The target is a sugar phosphate isomerase from Nocardioides.

Target sequence: MNETLLTEWCAEIQTEPTRIRTRFPAAARELGRSPGTATEPGEERVEDDVRLRLLGALGRGLADDADRLSTEVHDLYRFGDADERRAVVLGLGLLSEELGDRAVDLLHDALRTNDPRLVAAAVGTYAARLDDAMWRQAVLKCLFVGVPLRLVSGLDDRADDELRRMVADYAAERQAAGREVPSDALPFLSAPVPTTTRES

Starting nanobody, numbered sequentially along the chain: QVQLQESGGGLVQAGGSLRLSCAASGSTFRPTEMGWYRQAPGKQRELVAVIFLSSTNYADSVKGRFTISRDNAKNTVYLQMDSLRPEDTAVYYCNANYGYDDPGEYWGQGTQVTVSS

Backbone model:
């Protein structure tokens, strides 16, 4: 990773935000990338980290102009390749205060794909802005495409009885079809009773 | 083998309506996700609508005009297309997805929709 050039590009973008339009696509080539092909949801990659740094600089440069920040972020996503789109979605949490709800539609777009790495990015900290119905669907989407639920930001605090019912229904449908129930669904299927203990 | 069969396409005047159907056969279990894509001449195939469990999602260009629904007893997904415009002219394809443990792509052969001005 070229840390000196990354620092220079962040300073450029913070001062002149439109520089991100050429810097963001070029980031992996010019600043660095992890070796090999990413295969796992939530895998840390150098090219994602450098793009997140550039998005942070964009947010600082446009901190007082939320509409322009939203426009730049949407354009990076709309015209980006798969790696760039994933980096935008990963970075929404960094920009959450400046954006407000302006980029929730990008989460919806990511969640309707079947790309596990993009879905994993969509359930990060910016997903707190999803309404409850869409958030529960996002958790089910993770189970469906194979995203580990440990990657869902705030899952333990936000999970509710309706989510448990939805996961149980999903698991029942898979069992009826002779399909594997994802192991991450199993905690949602338990019906703990205070006087009942598991055999061990 | 899973087979998807689209029907309901045709010629319709602008402002009109059509209802597309896609029946899945050749398997004893229902796909968790089904959707509609379209491809106009010279363009790339694009998402129109998808249904995943009880959640529906639409492309911005059709939101408010198109409605996706499914009948699990018939293993069929529908696309109700209202307020049709000439730019909706395309071949419409049905798609099904079974999840991470069956990565195959299942597509129908397509049905033509033509909207005249």
């Amino acid at each position: 990773m070229n840390e000196t050039l990354l620092t220079e590009w962040c300073a450029e973008i913070q001062t002149e935000p439109t520089r991100i339009r050429t810097r963001f696509p070029a980031a992996a080539r010019e600043l660095g990338r992890s070796p090999g092909t990413a295969t796992e949801p939530g895998e840390e990659r150098v090219e994602d980290d450098v793009r997140l740094r550039l998005l942070g600089a964009l947010g600082r440069g446009l901190a007082d102009d939320a509409d322009r920040l939203s426009t730049e972020v949407h354009d990076l996503y709309r015209f980006g390749d798969a790696d760039e789109r994933r980096a935008v979605v990963l970075g929404l949490g960094l920009l959450s205060e400046e954006l407000g709800d302006r980029a929730v539609d990008l989460l919806h777009d990511a969640l309707r794909t079947n790309d596990p790495r993009l879905v994993a990015a969509a359930v990060g900290t910016y997903a707190a802005r999803l309404d409850d119905a869409m958030w529960r669907q996002a958790v089910l989407k993770c189970l469906f495409v194979g995203v580990p639920l440990r990657l869902v930001s705030g899952l333990d605090d936000r999970a509710d009885d309706e989510l448990r019912r939805m996961v149980a229904d999903y698991a029942a449908e898979r069992q009826a079809a002779g399909r594997e129930v994802p192991s991450d669904a199993l905690p949602f299927l338990s019906a703990p009773v205070p006087t009942t203990t598991r055999e061990s | 083998q899973v087979q998807l069969q689209e029907s309901g396409g045709g010629l319709v005047q602008a402002g009109g309506s059509l209802r597309l159907s896609c029946a899945a056969s050749g398997s004893t279990f229902r796909p968790t996700e089904m959707g509609w894509y379209r491809q106009a001449p010279g363009k790339q195939r694009e998402l129109v609508a998808v249904i995943f469990l009880s959640s529906t999602n639409y492309a911005d260009s059709v939101k408010g005009r198109f409605t996706i629904s499914r009948d699990n007893a018939k293993n069929t997904v529908y696309l109700q297309m209202d307020s049709l415009r000439p730019e909706d002219t395309a071949v419409y394809y049905c798609n099904a997805n079974y999840g991470y443990d069956d990565p195959g792509e299942y597509w129908g052969q397509g049905t033509q929709v033509t909207v005249s001005s």

Every structure and effect described here is a prediction, not a measurement.

## Round 1: CDR2

Q: What does Phe52→Ser + Ser55→Gly do to the starting nanobody?

A: It is predicted to be severely damaging. Binder Phe52 rests against target Leu140, Lys141 and Phe144, and Ser55 against target Gln137. The variant cannot be placed reliably, perhaps because it uncovers this largely hydrophobic patch.

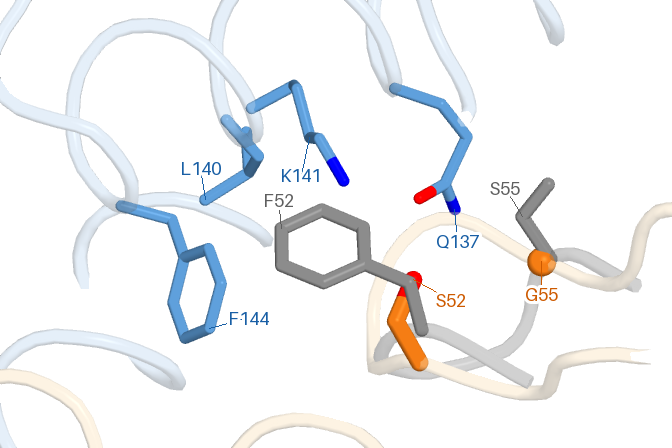
Phe52→Ser + Ser55→Gly overlaid on the earlier pose, with old side chains gray, new ones orange, and target Gln137, Leu140, Lys141 and Phe144 blue. Dashes in these pictures mark polar contacts in a single prediction; the text counts only contacts that most of the models share.

## Round 2: Acidic side chains

Q: How does Glu33→Ser + Tyr98→Pro + Asp101→Phe fare?

A: The predicted effect is strongly negative, with no dependable binding mode. Binder Glu33 normally forms a salt bridge with target Lys141, and Asp101 pairs with target Arg174 and Arg179. Losing these acids may matter, as may constraining the loop with proline.

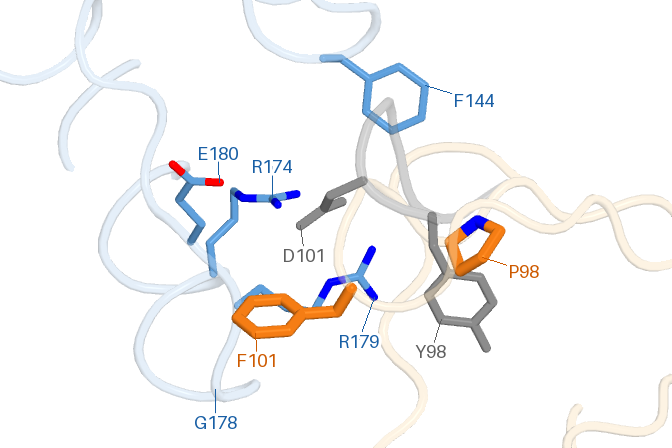
Asp101→Phe + Tyr98→Pro overlaid on the earlier pose, near target Arg174 and Arg179.

## Round 3: Smaller residues

Q: What about Ser55→Gly + Tyr98→Gln + Asp102→Ser?

A: This is predicted to destabilize the complex. Binder Tyr98 originally hydrogen-bonds through its backbone to target Arg179, which Asp102 only grazes. The variant's placement is uncertain, leaving the cause unclear.

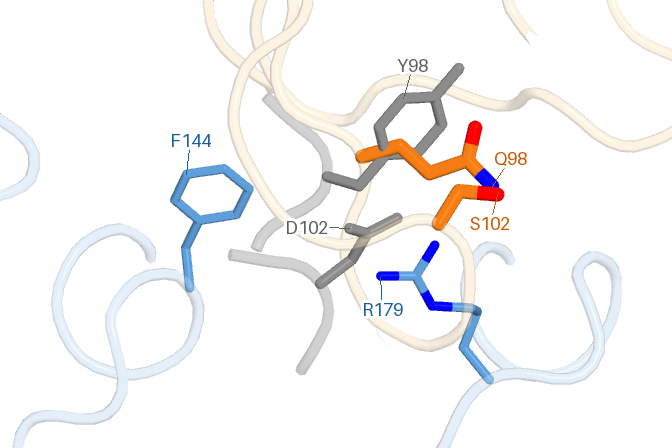
Tyr98→Gln + Asp102→Ser overlaid on the earlier pose, near target Phe144 and Arg179.

## Round 4: CDR1 and CDR3

Q: What follows from Phe29→Trp + Thr32→Glu + Asp102→Tyr?

A: The modelled interface improves, and this becomes the working design. Like threonine, binder Glu32 lies against target Phe144 and Tyr170, but it adds a hydrogen bond to that tyrosine and salt bridges to target Arg174 and Arg179. Binder Trp29 keeps contact with target Arg179 but loses Ala177. Charge pairing plausibly helps, though no substitution is tested alone.

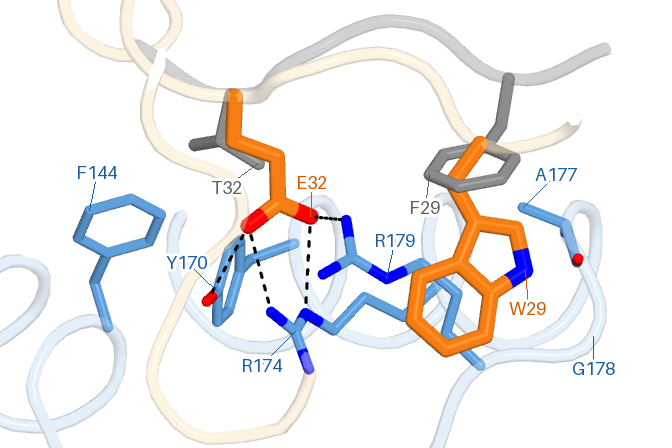
Thr32→Glu + Phe29→Trp beside target Phe144, Tyr170, Arg174 and Arg179.

## Round 5: CDR3 tyrosines

Q: What happens with Tyr98→Asn + Tyr100→Phe + Tyr102→Thr?

A: The modelled interface deteriorates sharply. Binder Phe100 keeps the backbone hydrogen bond to target Phe144 and meets Arg174, but loses contact with target Val145, Gly146 and Glu180. Binder Asn98 still bonds to target Arg179, while Thr102 makes no lasting contact. Any of these substitutions could contribute.

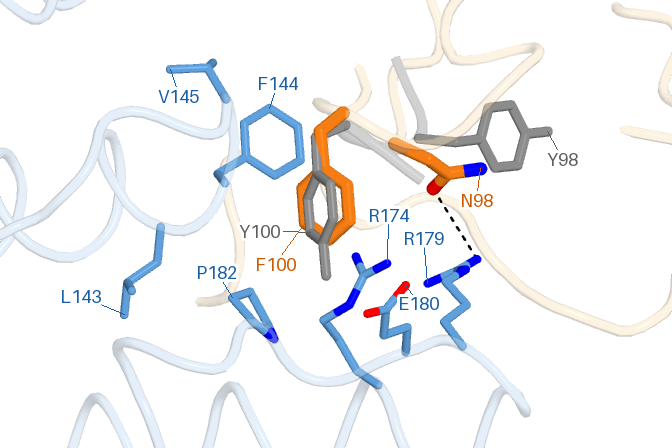
Tyr100→Phe + Tyr98→Asn among target Phe144, Arg174, Arg179 and Glu180.

## Round 6: CDR1

Q: How does the working design respond to Trp29→Ser + Glu32→Leu + Glu33→Thr?

A: The combination is predicted to be highly damaging, and no trustworthy arrangement emerges. It removes the glutamates that pair with target Lys141, Arg174 and Arg179, plus a ring against Arg179, probably leaving a poor match for this basic surface.

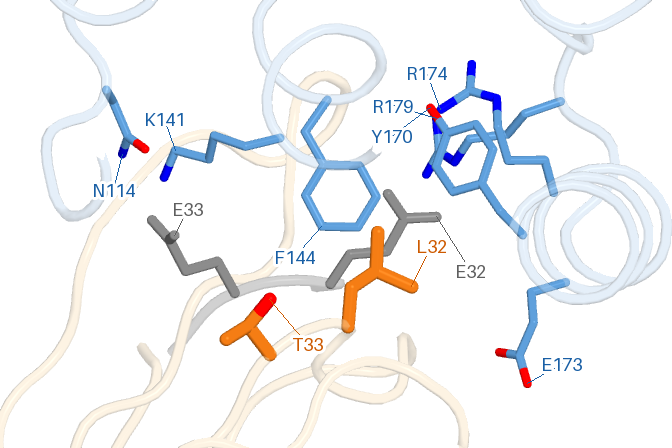
Glu32→Leu + Glu33→Thr near target Lys141, Phe144, Arg174 and Arg179.

## Round 7: Aromatic positions

Q: What comes of Trp29→Phe + Tyr100→Phe + Tyr102→Asp?

A: It is predicted to be advantageous and is carried forward, restoring the original residues at 29 and 102. Binder Phe100 gives up tyrosine's hydrogen bond to target Glu180 and nestles among target Phe144, Val145, Arg174 and Pro182. The backbones of binder Asp102 and Gly99 now bond to target Asn114, and binder Asn97 to the backbone of target Arg112. These gains may outweigh the loss of binder Glu32's salt bridges. Phe100 also appears in round 5, so context seems to matter.

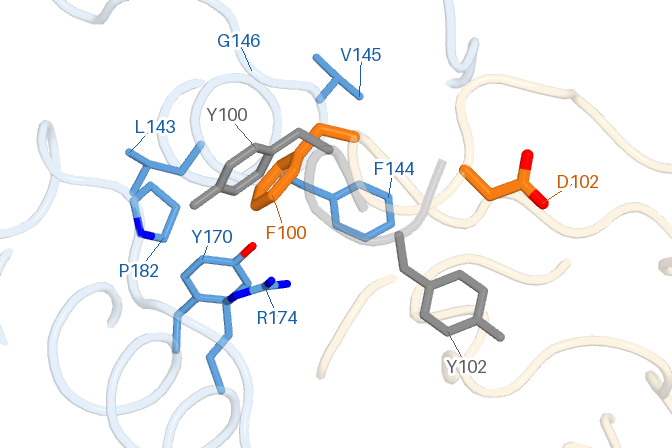
Tyr100→Phe + Tyr102→Asp, with target Phe144, Val145, Arg174 and Pro182.

## Round 8: Polar groups

Q: Where does Phe29→Tyr + Tyr98→Asp + Phe100→His lead?

A: It is predicted to destabilize the complex greatly, leaving the binding geometry unresolved. Histidine may be too polar to replace binder Phe100 beside target Val145 and Pro182, though the other substitutions could share responsibility.

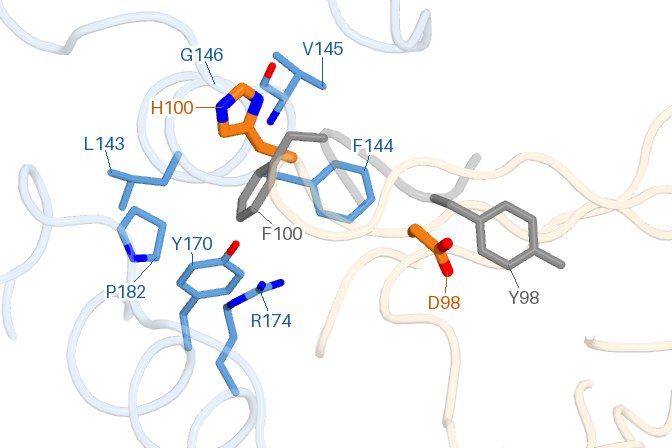
Phe100→His + Tyr98→Asp, with target Phe144, Val145 and Pro182.

## Round 9: Branched side chains

Q: What is the effect of Leu53→Ile + Gly99→Leu?

A: The prediction is strongly negative, with no reliable placement. Binder Leu53 normally touches target Leu140 and Tyr170, while Gly99's backbone bonds to target Asn114. Altered branching or a bulkier loop could disturb those fits.

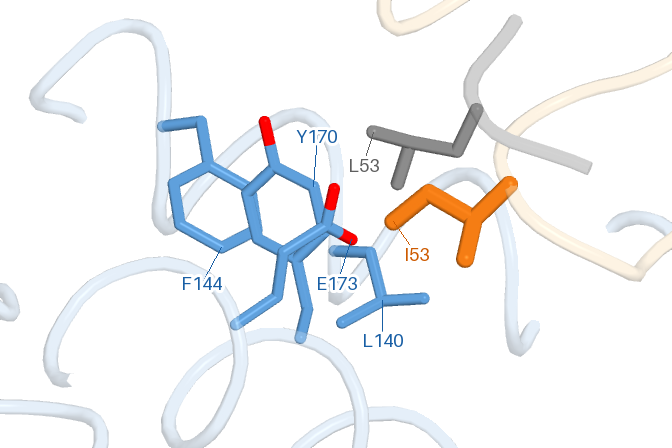
Leu53→Ile beside target Leu140, Phe144 and Tyr170.

## Round 10: Long side chains

Q: How does Arg30→Lys + Val50→Met + Leu53→Arg perform?

A: The modelled interface deteriorates markedly. Binder Arg53 takes over position 30's salt bridge to target Glu173 but abandons target Leu140, and Met50 loses target Arg112. Binder Glu32 regains its salt bridges, yet Asn97 and Gly99 lose their hydrogen bonds. The charge pairs apparently cannot compensate.

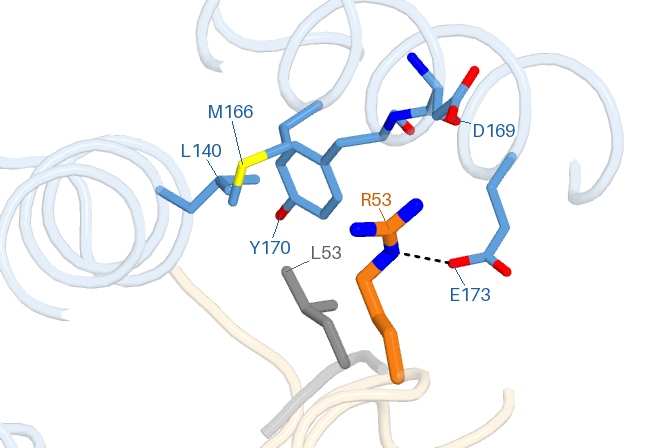
Leu53→Arg near target Leu140, Tyr170 and Glu173.

## Round 11: Rearranging charges

Q: What does Glu33→Asp + Ser55→Arg + Glu105→Leu bring?

A: It is predicted to be very damaging, and the nanobody's position becomes uncertain. Aspartate may be too short to reach target Lys141, and arginine may crowd target Gln137. Binder Glu105 has no persistent contact to lose.

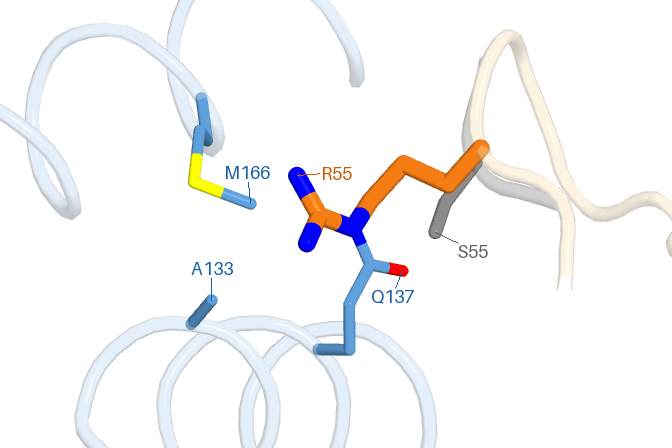
Ser55→Arg overlaid on the earlier pose, near target Ala133, Gln137 and Met166.

## Round 12: Leucines

Q: What happens with Glu32→Leu + Phe100→Leu?

A: The pair is predicted to stabilize the complex and joins the working design. Binder Glu32 sits near the like-charged target Glu173, whereas leucine rests against both that residue and target Phe144, plausibly relieving repulsion. Binder Leu100 touches less than phenylalanine does, but retains target Val145 and the backbone bond to Phe144. Unlike in round 6, binder Glu33 remains, and it regains contact with target Phe144. Neither leucine can be credited alone.

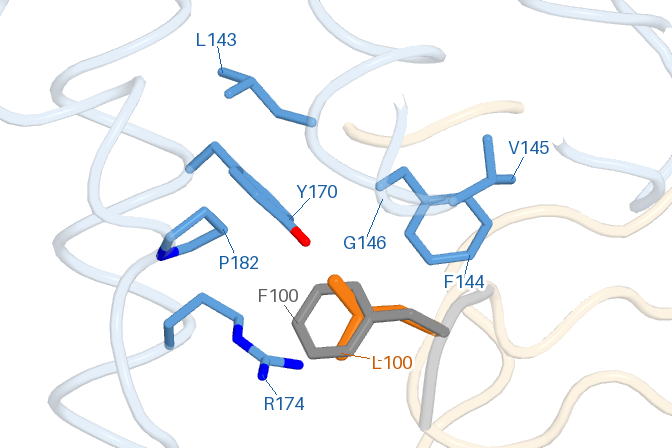
Phe100→Leu among target Phe144, Val145, Arg174 and Pro182.

## Round 13: Added bulk

Q: How does Asn57→Trp + Gly99→Thr turn out?

A: The predicted effect is negative. Binder Trp57 trades a hydrogen bond to target Gln137 for contacts with His108, Asp131 and Met134. Binder Thr99 touches target Phe144 but loses the bond to Asn114, and binder Leu53 leaves target Leu140. The new contacts seem a poor exchange.

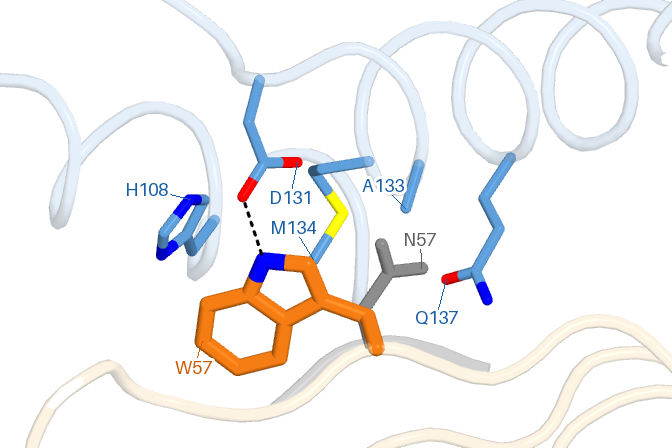
Asn57→Trp near target His108, Asp131 and Met134, with the old binder overlaid on the new pose.

## Round 14: Positions 52 and 97

Q: What about Phe52→Tyr + Asn97→Arg?

A: This is predicted to destabilize the complex severely, with no convincing binding mode. A hydroxyl may fit poorly against target Leu140 and Phe144, while arginine brings positive charge to where binder Asn97 meets target Arg112.

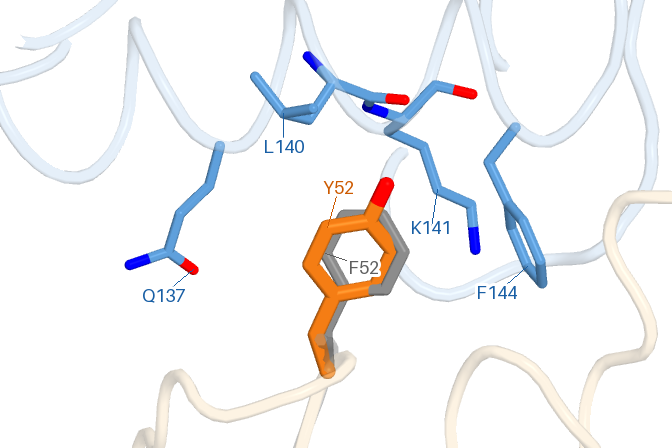
Phe52→Tyr overlaid on the earlier pose, beside target Leu140, Lys141 and Phe144.

## Round 15: CDR1 and CDR2

Q: What results from Glu33→Tyr + Leu53→Met + Asn57→Pro?

A: The modelled interface deteriorates greatly. Binder Tyr33 touches target Lys141 without a salt bridge, Met53 shifts from target Leu140 toward Asp169 and Glu173, and binder Pro57 meets target Gln137 without a hydrogen bond. Packing alone may not replace the polar interactions.

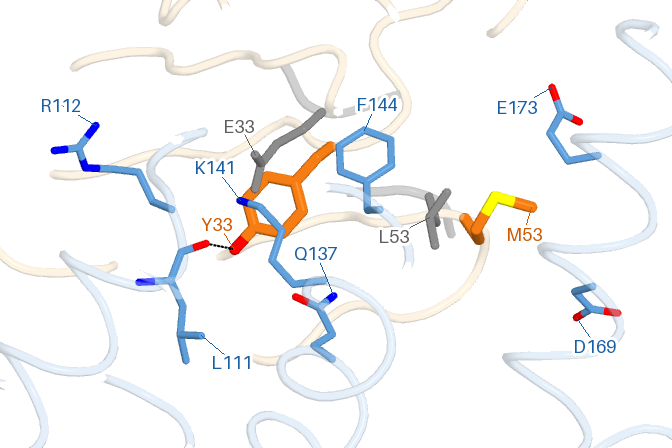
Glu33→Tyr + Leu53→Met near target Arg112, Lys141, Phe144 and Glu173.

## Round 16: An isomer and an amide

Q: How does Leu53→Ile + Asp101→Gln compare?

A: It is predicted to be highly damaging, and its orientation is unreliable. Neutral glutamine cannot reproduce binder Asp101's salt bridge to target Arg174. Isoleucine, shared with round 9, is also suspect.

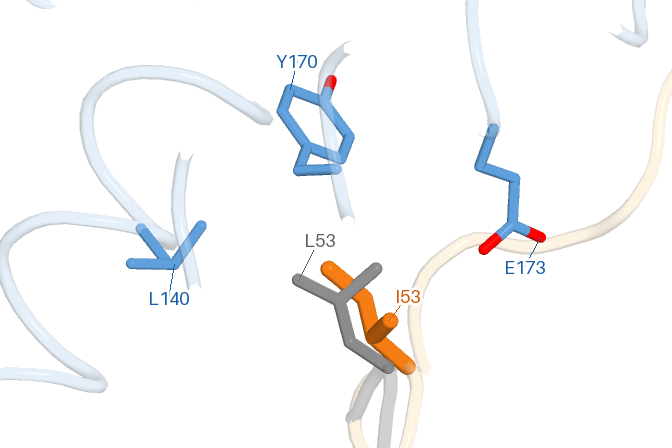
Leu53→Ile overlaid on the earlier pose, near target Leu140, Tyr170 and Glu173.

## Round 17: Across the loops

Q: What does Phe29→Tyr + Leu53→Pro + Asn97→Thr do?

A: The predicted effect is strongly negative, without a well-defined complex. Proline may distort the loop facing target Leu140 and Tyr170, and threonine may not reach the backbone of target Arg112.

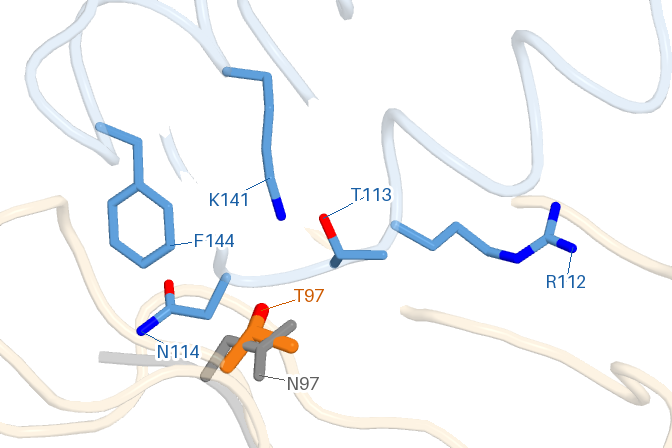
Asn97→Thr overlaid on the earlier pose, near target Arg112, Thr113 and Asn114.

## What the predictions favor

The best design comes from round 12: QVQLQESGGGLVQAGGSLRLSCAASGSTFRPLEMGWYRQAPGKQRELVAVIFLSSTNYADSVKGRFTISRDNAKNTVYLQMDSLRPEDTAVYYCNANYGLDDPGEYWGQGTQVTVSS

It differs from the start only by Thr32→Leu + Tyr100→Leu, yet its predicted interface is much improved and confidently modelled.

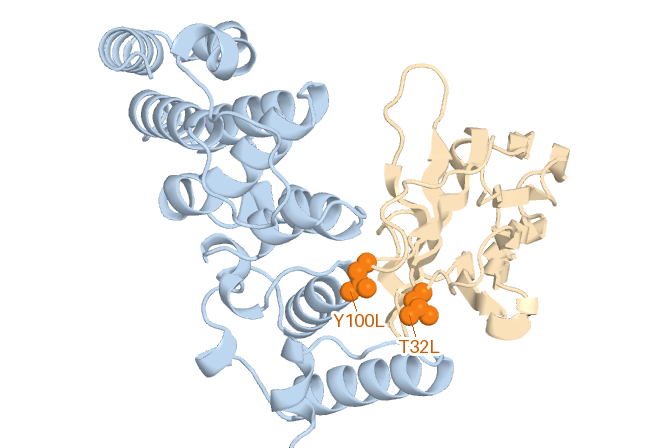
The final complex, with the target pale blue, the binder pale orange and Thr32→Leu + Tyr100→Leu as orange spheres.

The predictions favor hydrophobic cover around target Leu140, Phe144, Val145 and Tyr170, supplied by binder Leu32, Phe52, Leu53 and Leu100, the last also bonding through its backbone. Around this core they favor matched charges: binder Glu33 with target Lys141, Arg30 with target Glu173, and Asp101 with target Arg174. Binder Asn97, a small Gly99 and the nearby backbone hydrogen-bond to target Arg112 and Asn114, while framework Tyr37 and Gln44 engage target Arg112 and Arg78.

They disfavor combinations that replace binder Glu33, Phe52, Leu53, Asn97, Tyr98 or Asp101, or enlarge Gly99, even where a swap looks conservative. Since substitutions always come in groups, these preferences are inferences. The safest reading is to avoid placing an acid beside target Glu173, and to avoid trading core packing or backbone hydrogen bonds for extra salt bridges.